# Antibody side chains at a mixed polar and apolar site on acetoacetyl-CoA synthetase

A surface that mixes charged and hydrophobic residues poses a double problem: a binder must cover the apolar groups while supplying partners for the charges it shields from water. This site on acetoacetyl-CoA synthetase from Araneoidea was such a surface, and the binder was an antibody Fv.

Target sequence: MNGWIFAVDQLPEVRDCLCVSQYNKDLDERAVLFVKIREGHSFSIQLLNKIRETIAKELTIEHIPDVILETKDIPYNMNGKKMEIIVKKIINKIPHTTEAVINLESLDYYYNVPELQLPF

Starting Fv: VH: QVQLVQSGAEVKKPGSSVKVSCKASGGSLSYIIAHWVRQAPGQGLEYLGYINTYLDTDNYNEKFKGRVTITADKSTSTAYMELSSLRSEDTAVYYCARGSLEKEKRGERYWGQGTMVTVSS VL: DVVMTQSPLSLPVTLGQPASISCRSSQSYKYPNVPTYLYWFQQRPGQSPRRLIYKTSFRLSGVPDRFSGSGSGTDFTLKISRVEAEDVGVYYCMQVFDDIETFGQGTKLEIK

Folding the sequences together gives this model.
């Protein structure tokens, strides 16, 4: 599901992003978009709404991720690929390994995210 | 389409236990998700708890902790709810329910036909 | 202790007229970046309950567009724009708190 990457890449405030699913107790999913903000900008309610509006315009209202969060860093492997599967496992409390991750400290941002503790 | 078939009605004496079964058929059955909800005659819905064998999680409404046990048998695609130390106020229809396993139907909930449990002396 | 309070508990309505059901939660978690997950259930006479609305305002598959949900914080509303005979039944709001589904008392909708 990469259509929103193009929409979010338009935004001068956004350095990078990653979207993964979180499961509830029925295995229903909510989409969680993590955004890394460019230096000189902040993650505000105004930016949050701008991200939503941009995705709706470029795609559809149904493409807007359910949860949009700031992250300070995104995990990568040695080939520069985003480690989406590891982030997904962390937010779902599923066992994982970290040996492929180059920037291990980035994983700390995905534990116990307060917004993701809200049940659905 | 997933179908949930529950065990038949039961009449129980106070202080005894009841175990209601909920067998799933149709759709994907590789894991078990079951919610248990009851409804006393003429009353509203009351949640007892759930089990999810994919996430390996369960939880119970605090009101019923110590009296309710929810289990699952993957080999028969069956979930169970056992309620002990029965009282007359436990007289109710007991429903099992689950979410859809199909991606295009996520958010939907399917219910069993209900099992009447009557607690009387 | 989380409580979901519905009003009214009994709702007689003339066919073709609108109906409105209120639901109030005793607690709220409100993050601007997380949608509110309030559910509405319908239970027709002699039937098991079914989900009608999720995420406050989203209709499930097969739910007619005359049903709409709204609200935020602790106050939520289910509206039926034009009541039909098949709408008779009991309507419940629900939220999940600490993994526990908490239902309102129910609102019995009847045709007068």
């Amino acid at each position: 599901m990469n259509g929103w990457i193009f929409a979010v890449d338009q935004l001068p405030e956004v350095r990078d992003c990653l979207c993964v699913s979180q499961y509830n107790k029925d295995l229903d999913e909510r989409a969680v978009l993590f955004v890394k903000i460019r230096e000189g900008h902040s993650f505000s309610i105004q930016l949050l709404n701008k991200i939503r509006e941009t995705i709706a315009k470029e795609l559809t209202i149904e493409h807007i991720p359910d949860v949009i969060l700031e992250t300070k860093d995104i995990p990568y492997n040695m080939n520069g690929k985003k480690m989406e599967i590891i982030v997904k496992k962390i937010i779902n409390k599923i066992p994982h390994t970290t040996e492929a991750v180059i920037n291990l400290e980035s994983l700390d941002y995905y534990y116990n995210v307060p917004e993701l503790q809200l049940p659905f | 389409q997933v179908q949930l078939v529950q065990s038949g009605a039961e009449v129980k004496k106070p202080g005894s236990s009841v175990k209601v079964s909920c067998k799933a058929s149709g759709g994907s059955l590789s894991y078990i998700i079951a919610h248990w909800v009851r409804q006393a005659p003429g009353q509203g819905l009351e949640y007892l708890g759930y089990i999810n064998t994919y996430l390996d999680t369960d939880n119970y409404n605090e009101k019923f902790k110590g009296r309710v046990t929810i289990t699952a048998d993957k080999s028969t695609s069956t979930a169970y709810m056992e309620l002990s130390s029965l009282r007359s106020e436990d007289t109710a229809v007991y429903y099992c329910a689950r979410g859809s396993l199909e991606k295009e139907k996520r958010g939907e909930r399917y219910w069993g036909q209900g099992t009447m449990v009557t607690v009387s002396s | 202790d989380v409580v979901m309070t519905q009003s009214p508990l009994s709702l007689p309505v003339t066919l073709g007229q609108p109906a409105s059901i209120s639901c109030r939660s005793s607690q709220s978690y409100k993050y601007p970046n997380v949608p509110t997950y309030l559910y509405w259930f319908q239970q027709r006479p002699g039937q098991s309950p079914r989900r009608l609305i999720y995420k406050t305002s989203f209709r499930l598959s097969g739910v007619p567009d005359r049903f709409s949900g709204s609200g935020s914080g602790t106050d939520f509303t289910l509206k039926i724009s034009r009541v039909e005979a098949e709408d008779v039944g009991v309507y419940y709001c629900m939220q999940v708190f600490d993994d526990i589904e908490t239902f309102g008392q129910g609102t019995k909708l009847e045709i007068k």

Structures and outcomes were computed rather than measured, with each effect judged by comparing predicted interfaces. H: and L: mark the binder's heavy and light chains, and unprefixed residues belong to the target. Numbering is sequential along each chain and follows no antibody scheme.

## The K25–L27 turn and the C-terminal tail

Initially, the heavy chain surrounded K25, D26 and L27, while the light chain covered D66–I68 and the tail ending in L118, P119 and F120.

In trial 1, the model indicated that H:Y31H/H:Y50W/H:N52I likely diminished binding greatly. H:H31 lost the tyrosine's contact with L27. H:W50 and H:I52 both lay against K25, but isoleucine could not reproduce the asparagine's hydrogen bond to the K25 backbone. H:I33 also came away from D26 and L27, suggesting a looser hold on the whole turn. The starting design remained the current lead.

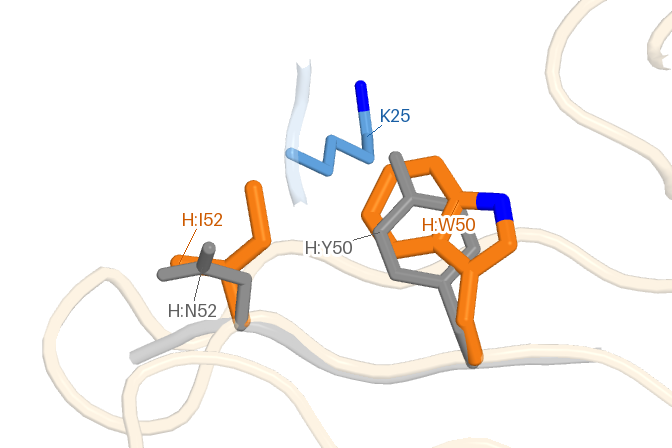
H:N52I and H:Y50W near K25, with the old binder laid onto the new pose; old side chains are gray, new ones orange and target residues blue. Each close-up shows one of several predicted models, with close polar atoms joined by dashes; a bond that most other predictions lack is treated as absent in the text.

The edits of trial 2, L:V34I/L:Y37I/L:V96L, seemed to hurt predicted binding. L:I34 retained the valine's partners, and L:L96 added F120 to its P119 contact. However, L:I37 no longer reached R30, and L:P32 lost I45 and its backbone hydrogen bond to R52. These losses may have outweighed the added apolar contact.

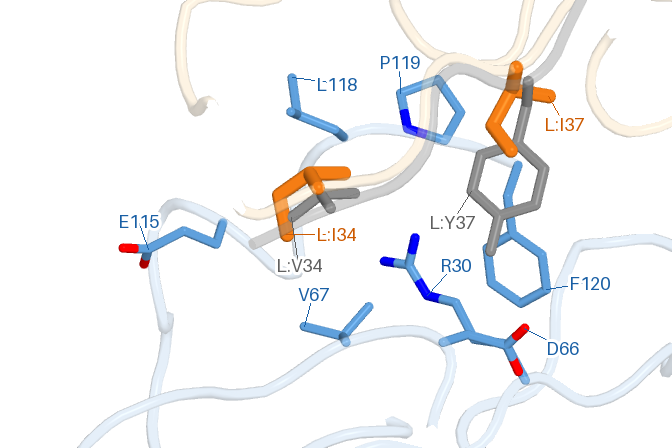
L:V34I and L:Y37I among R30, V67, E115, L118 and F120.

Relative to the current lead, H:Y50W/L:Y37R/L:D98G in trial 3 made the modelled interaction much weaker. The tyrosines had rested against K25, R30 and F120, whereas L:D98 had only grazed P119. The variant could not be placed reliably, so repulsion between L:R37 and R30 remained a conjecture.

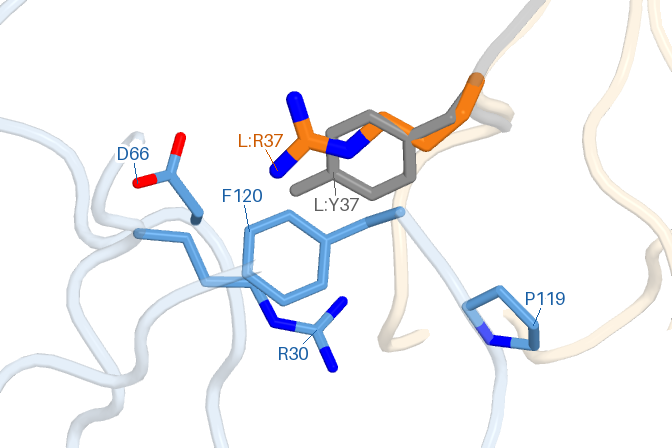
L:Y37R with R30, D66, P119 and F120.

According to the model, H:H35W/L:P32D/L:Y37G in trial 4 likely reduced binding sharply. The edits replaced a histidine hydrogen-bonded to D26, a proline against I45 and the ring covering R30 and F120. Tryptophan may have been too bulky beside D26, but no dependable complex emerged to show this.

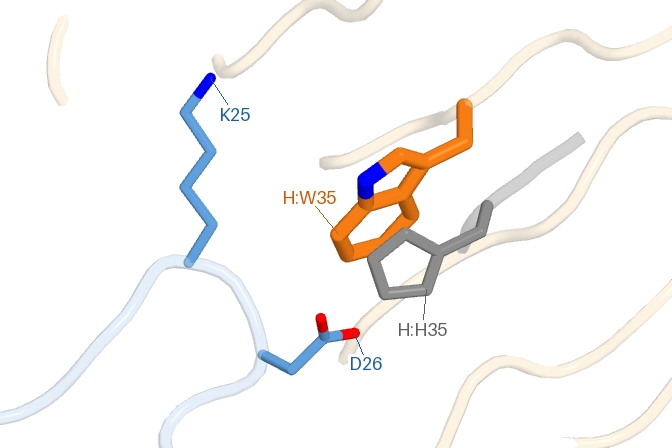
H:H35W beside K25 and D26.

## CDR-L1 against V67 and L118

In trial 5, L:Y29Q/L:P32M/L:V34E appeared to impair computed binding. L:Q29 lost L118, and L:M32 lost I45 while keeping the backbone bond to R52. L:E34 stayed on V67 and formed a salt bridge with R30, but gave up E115 and L118. The new charge pair apparently did not repay the lost packing.

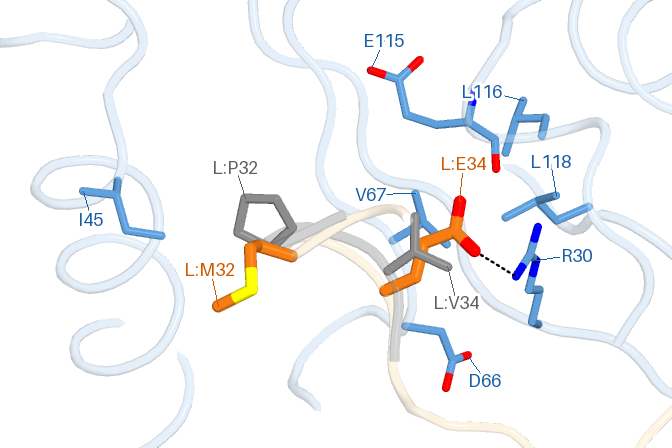
L:V34E and L:P32M with R30, I45, V67, E115 and L118.

Trial 6 introduced H:G107R/L:K30P/L:V34W, which made the predicted interaction stronger. L:P30 settled against L118, where the lysine had made no stable contact. L:W34 kept V67, E115 and L118, and H:R107 kept the glycine's backbone bond to D28. Nearby, L:Y37 gained a hydrogen bond to D66, although L:N33 lost its backbone pairing with I68. Better coverage of L118 plausibly contributed, but no edit was tested alone. This variant became the current lead.

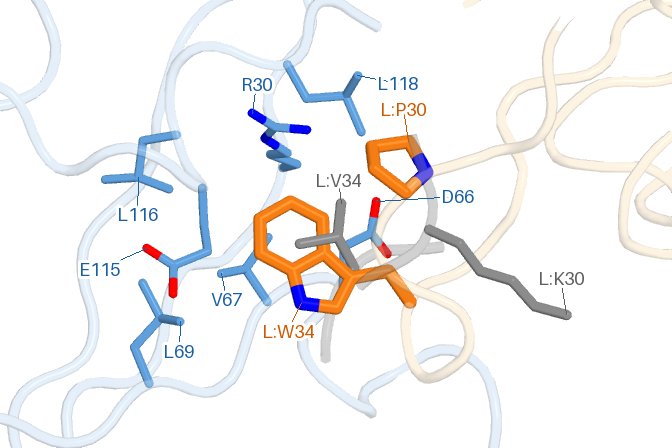
L:V34W and L:K30P near V67, E115, L116 and L118.

## The heavy-chain loops around K25 and L27

By the model's account, H:Y50R/H:G99Q/L:D99T in trial 7 likely diminished binding severely. H:Y50 had lain along K25, the H:G99 backbone had bonded to D26, and L:D99 had only brushed K25 and P119. An arginine beside K25 could have been repulsive, though the new arrangement was too uncertain to interpret.

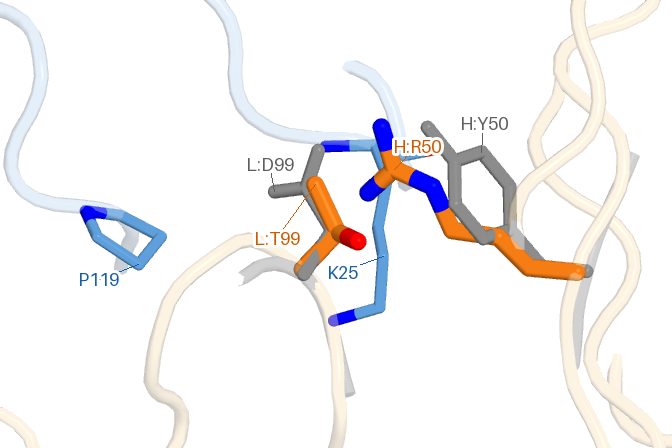
H:Y50R and L:D99T near K25 and P119, with the variant laid onto the earlier design's pose.

In trial 8, H:I33R/H:Y54W/L:D98Y seemed to hurt modelled binding badly. H:I33 had contacted D26 and L27, H:Y54 had contacted L27, and L:D98 had skimmed P119. Every replacement was larger, making crowding a possible cause, but the model found no trustworthy placement.

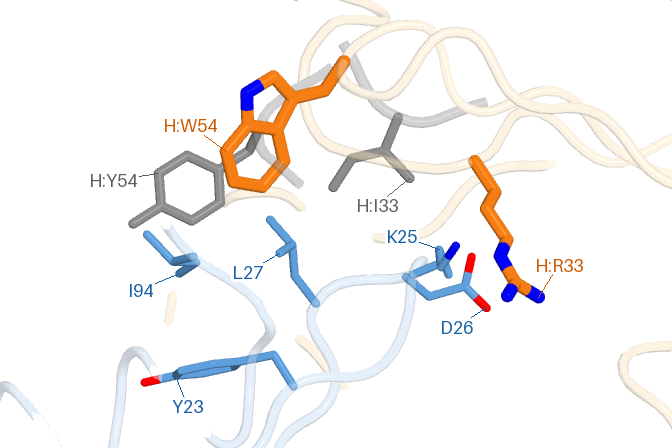
H:I33R and H:Y54W with Y23, K25, D26 and L27.

Compared with the current lead, H:L55F/H:R107N/L:N33Q in trial 9 gave a far weaker predicted interaction. Each residue kept its predecessor's partners: Y23, L27 and I94 for H:F55, D28 for H:N107, and I45, L48 and R52 for L:Q33. Packing of L:Y37 on D66 and of L:E101 on K25 disappeared, but the contacts did not readily explain so large a decline.

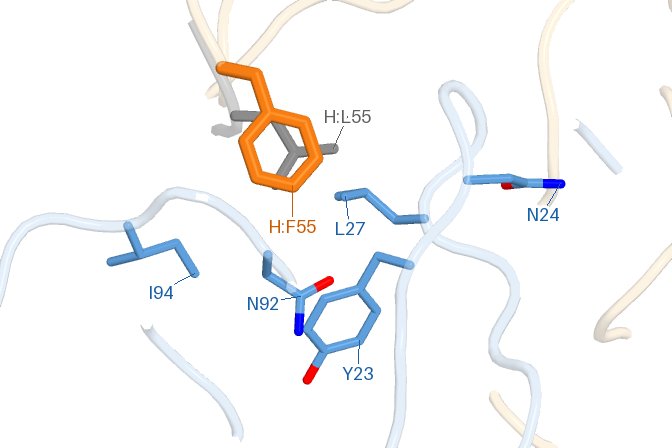
H:L55F among Y23, L27 and I94.

## CDR-H3 and CDR-L3 between the turn and the tail

For trial 10, the model suggested that H:R107A/H:R109A/L:V96T likely lowered binding. H:A109 lost the salt bridge to D26, and H:A107 lost the backbone bond to D28, while L:T96 touched P119 as valine had. Losing partners for the two aspartates was the most plausible cost.

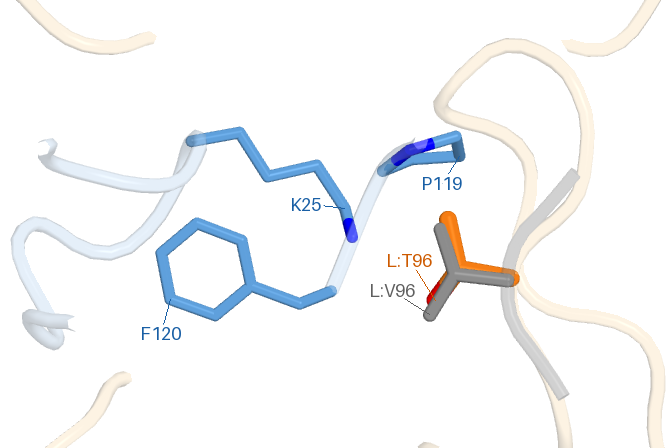
L:V96T with K25, P119 and F120.

The trial 11 combination, H:Y31M/L:F58H/L:V96Y, appeared very harmful to predicted binding. H:M31 lost L27, and L:H58 lost E62. L:Y96 hydrogen-bonded to K25 and spread over P119 and F120, but the backbone bonds from H:G99 to D26 and from H:R107 to D28 vanished. The large ring may have won its contacts at the expense of neighbouring CDR-H3.

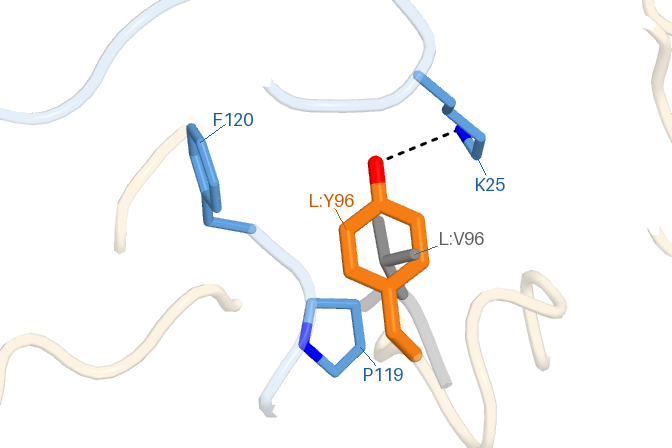
L:V96Y beside K25, P119 and F120.

Against the current lead, H:G99P/L:Y29F/L:V96T in trial 12 strengthened the computed interaction. L:T96, similar to valine in size but bearing a hydroxyl, hydrogen-bonded to K25 and touched both P119 and F120. H:P99, lacking an amide hydrogen, rested on D26 instead of bonding to it, and L:F29 left L118. H:K103 gained a salt bridge to E29, and H:R106 engaged L27. L:V96T had not bonded to K25 in trial 10, so its role seemed to depend on its surroundings. All three edits were carried forward.

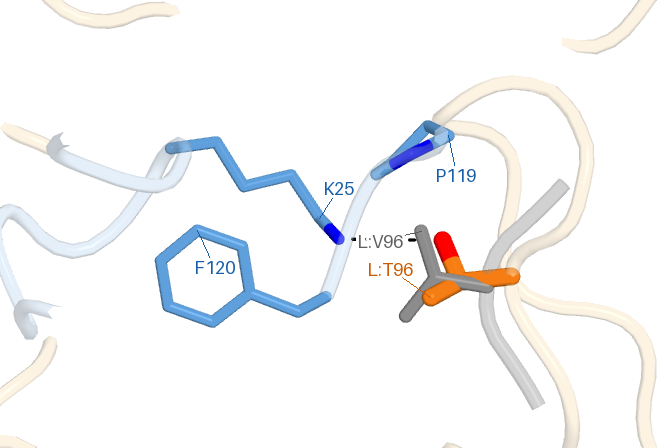
L:V96T shown against K25, P119 and F120.

## The charged residues D26, R30 and D66

In trial 13, the prediction was that H:R109K/L:Y31H/L:Y37R likely diminished binding greatly. H:K109 preserved the D26 salt bridge, but L:H31 only skimmed E115, where tyrosine had covered E115 and L118. L:R37 retained F120 but lost L118 and the hydrogen bonds to R30 and D66. Tyrosine's pairing of ring and hydroxyl probably suited this mixed patch better than a positive charge.

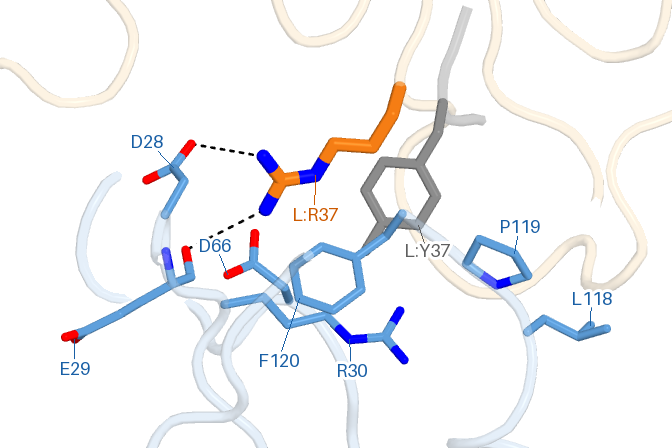
L:Y37R among R30, D66, L118 and F120.

In trial 14, H:R106V/H:R109K/L:Y37F seemed to damage modelled binding heavily. H:V106 kept D28 but lost both its packing on L27 and its bond to that residue's backbone. L:F37 lay against R30 and F120, with no hydroxyl to bond to R30 or D66. H:K109 again bridged to D26, and L:E101 again came close to that like-charged residue, hinting that lysine was an imperfect substitute for arginine.

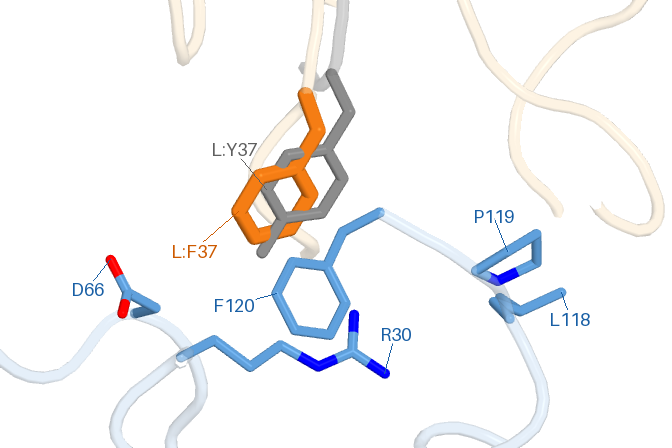
L:Y37F with R30, D66, L118 and F120.

Relative to the current lead, H:L55Y/L:W34V/L:P35I in trial 15 made the predicted interaction stronger. L:I35 kept the proline's contact with D66 and added a backbone-to-backbone hydrogen bond, plausibly because isoleucine has the amide hydrogen that proline lacks. L:P32 also recovered I45 and R52. The other edits narrowed their contacts: H:Y55 kept L27 but lost Y23 and I94, and L:V34 kept V67 and E115 but lost L116 and L118. A better-seated CDR-L1 may have been responsible, although the edits were not separated. The variant became the current lead.

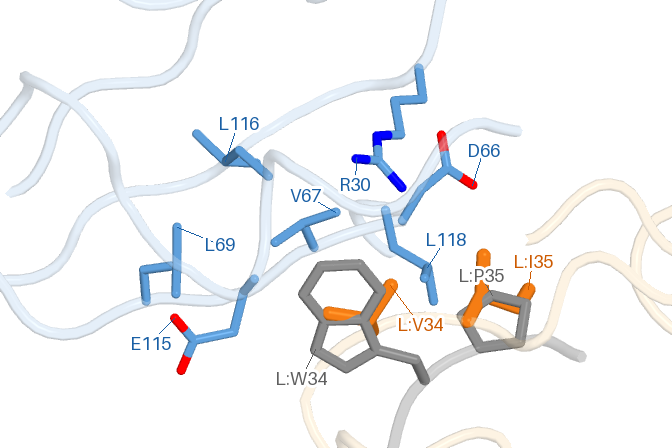
L:W34V and L:P35I near D66, V67, E115 and L118.

## The light chain at K25 and the tail

From the model's assessment, H:Y54V/L:T96A/L:E101W in trial 16 likely cut binding substantially. H:V54 still met L27, but L:A96 lost F120 and the hydrogen bond to K25, and L:W101 lost the glutamate's packing and salt bridge with K25. Depriving that lysine of polar partners was the probable cause.

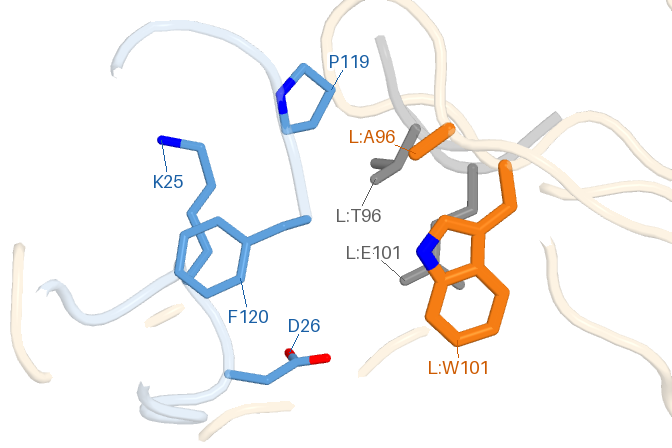
L:T96A and L:E101W with K25, D26, P119 and F120.

In trial 17, H:R109D/L:Y31F/L:T96V seemed to hurt predicted binding. H:D109 could not pair with D26, and L:V96 exchanged F120 and the K25 hydrogen bond for contact with P119. L:F31 kept P114 and E115 and added L118, which apparently did not offset the polar losses.

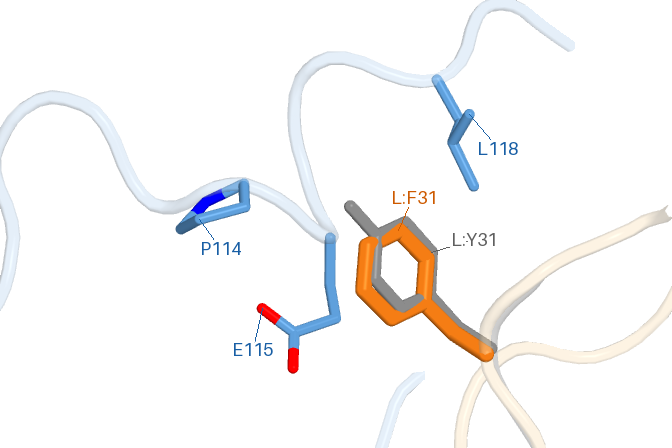
L:Y31F beside P114, E115 and L118.

## The interface as a whole

The best design was that of trial 15, predicted to bind far better than the start. It carried H:L55Y/H:G99P/H:G107R and L:Y29F/L:K30P/L:P35I/L:V96T, with L:V34 restored.

Final Fv: VH: QVQLVQSGAEVKKPGSSVKVSCKASGGSLSYIIAHWVRQAPGQGLEYLGYINTYYDTDNYNEKFKGRVTITADKSTSTAYMELSSLRSEDTAVYYCARPSLEKEKRRERYWGQGTMVTVSS VL: DVVMTQSPLSLPVTLGQPASISCRSSQSFPYPNVITYLYWFQQRPGQSPRRLIYKTSFRLSGVPDRFSGSGSGTDFTLKISRVEAEDVGVYYCMQTFDDIETFGQGTKLEIK

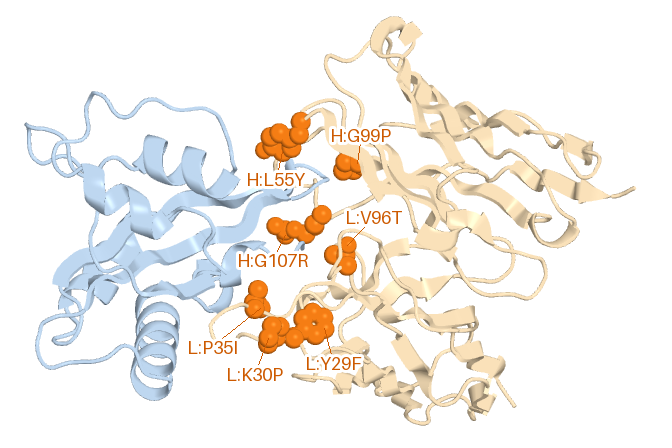
The whole final complex, with the target pale blue, the binder pale orange and side chains that differ from the start as orange spheres.

The predictions favored polar partners for K25 and D26, set within close packing. K25 was served by the small hydroxyl side chain of L:T96, the carboxylates of L:D99 and L:E101, the ring of H:Y50 and a bond from H:N52 to its backbone. D26 paired with H:H35 and H:R109. Beside them, L27 was covered by H:I33, the rings of H:Y31, H:Y54 and H:Y55, and the long side chain of H:R106.

In CDR-L1, the predictions favored tyrosine at L:37 between R30 and F120, proline at L:30 against L118, and backbone hydrogen bonds from L:N33 and L:I35 to I68 and D66. Both valine and tryptophan at L:34 appeared in improved designs.

They disfavored combinations that replaced L:Y37, H:Y31, H:Y50 or H:R109, enlarged H:I33 or H:H35, put a bulky residue at L:96, or stripped K25 of its polar partners. Because the edits always came in groups, each single-position preference remained an inference.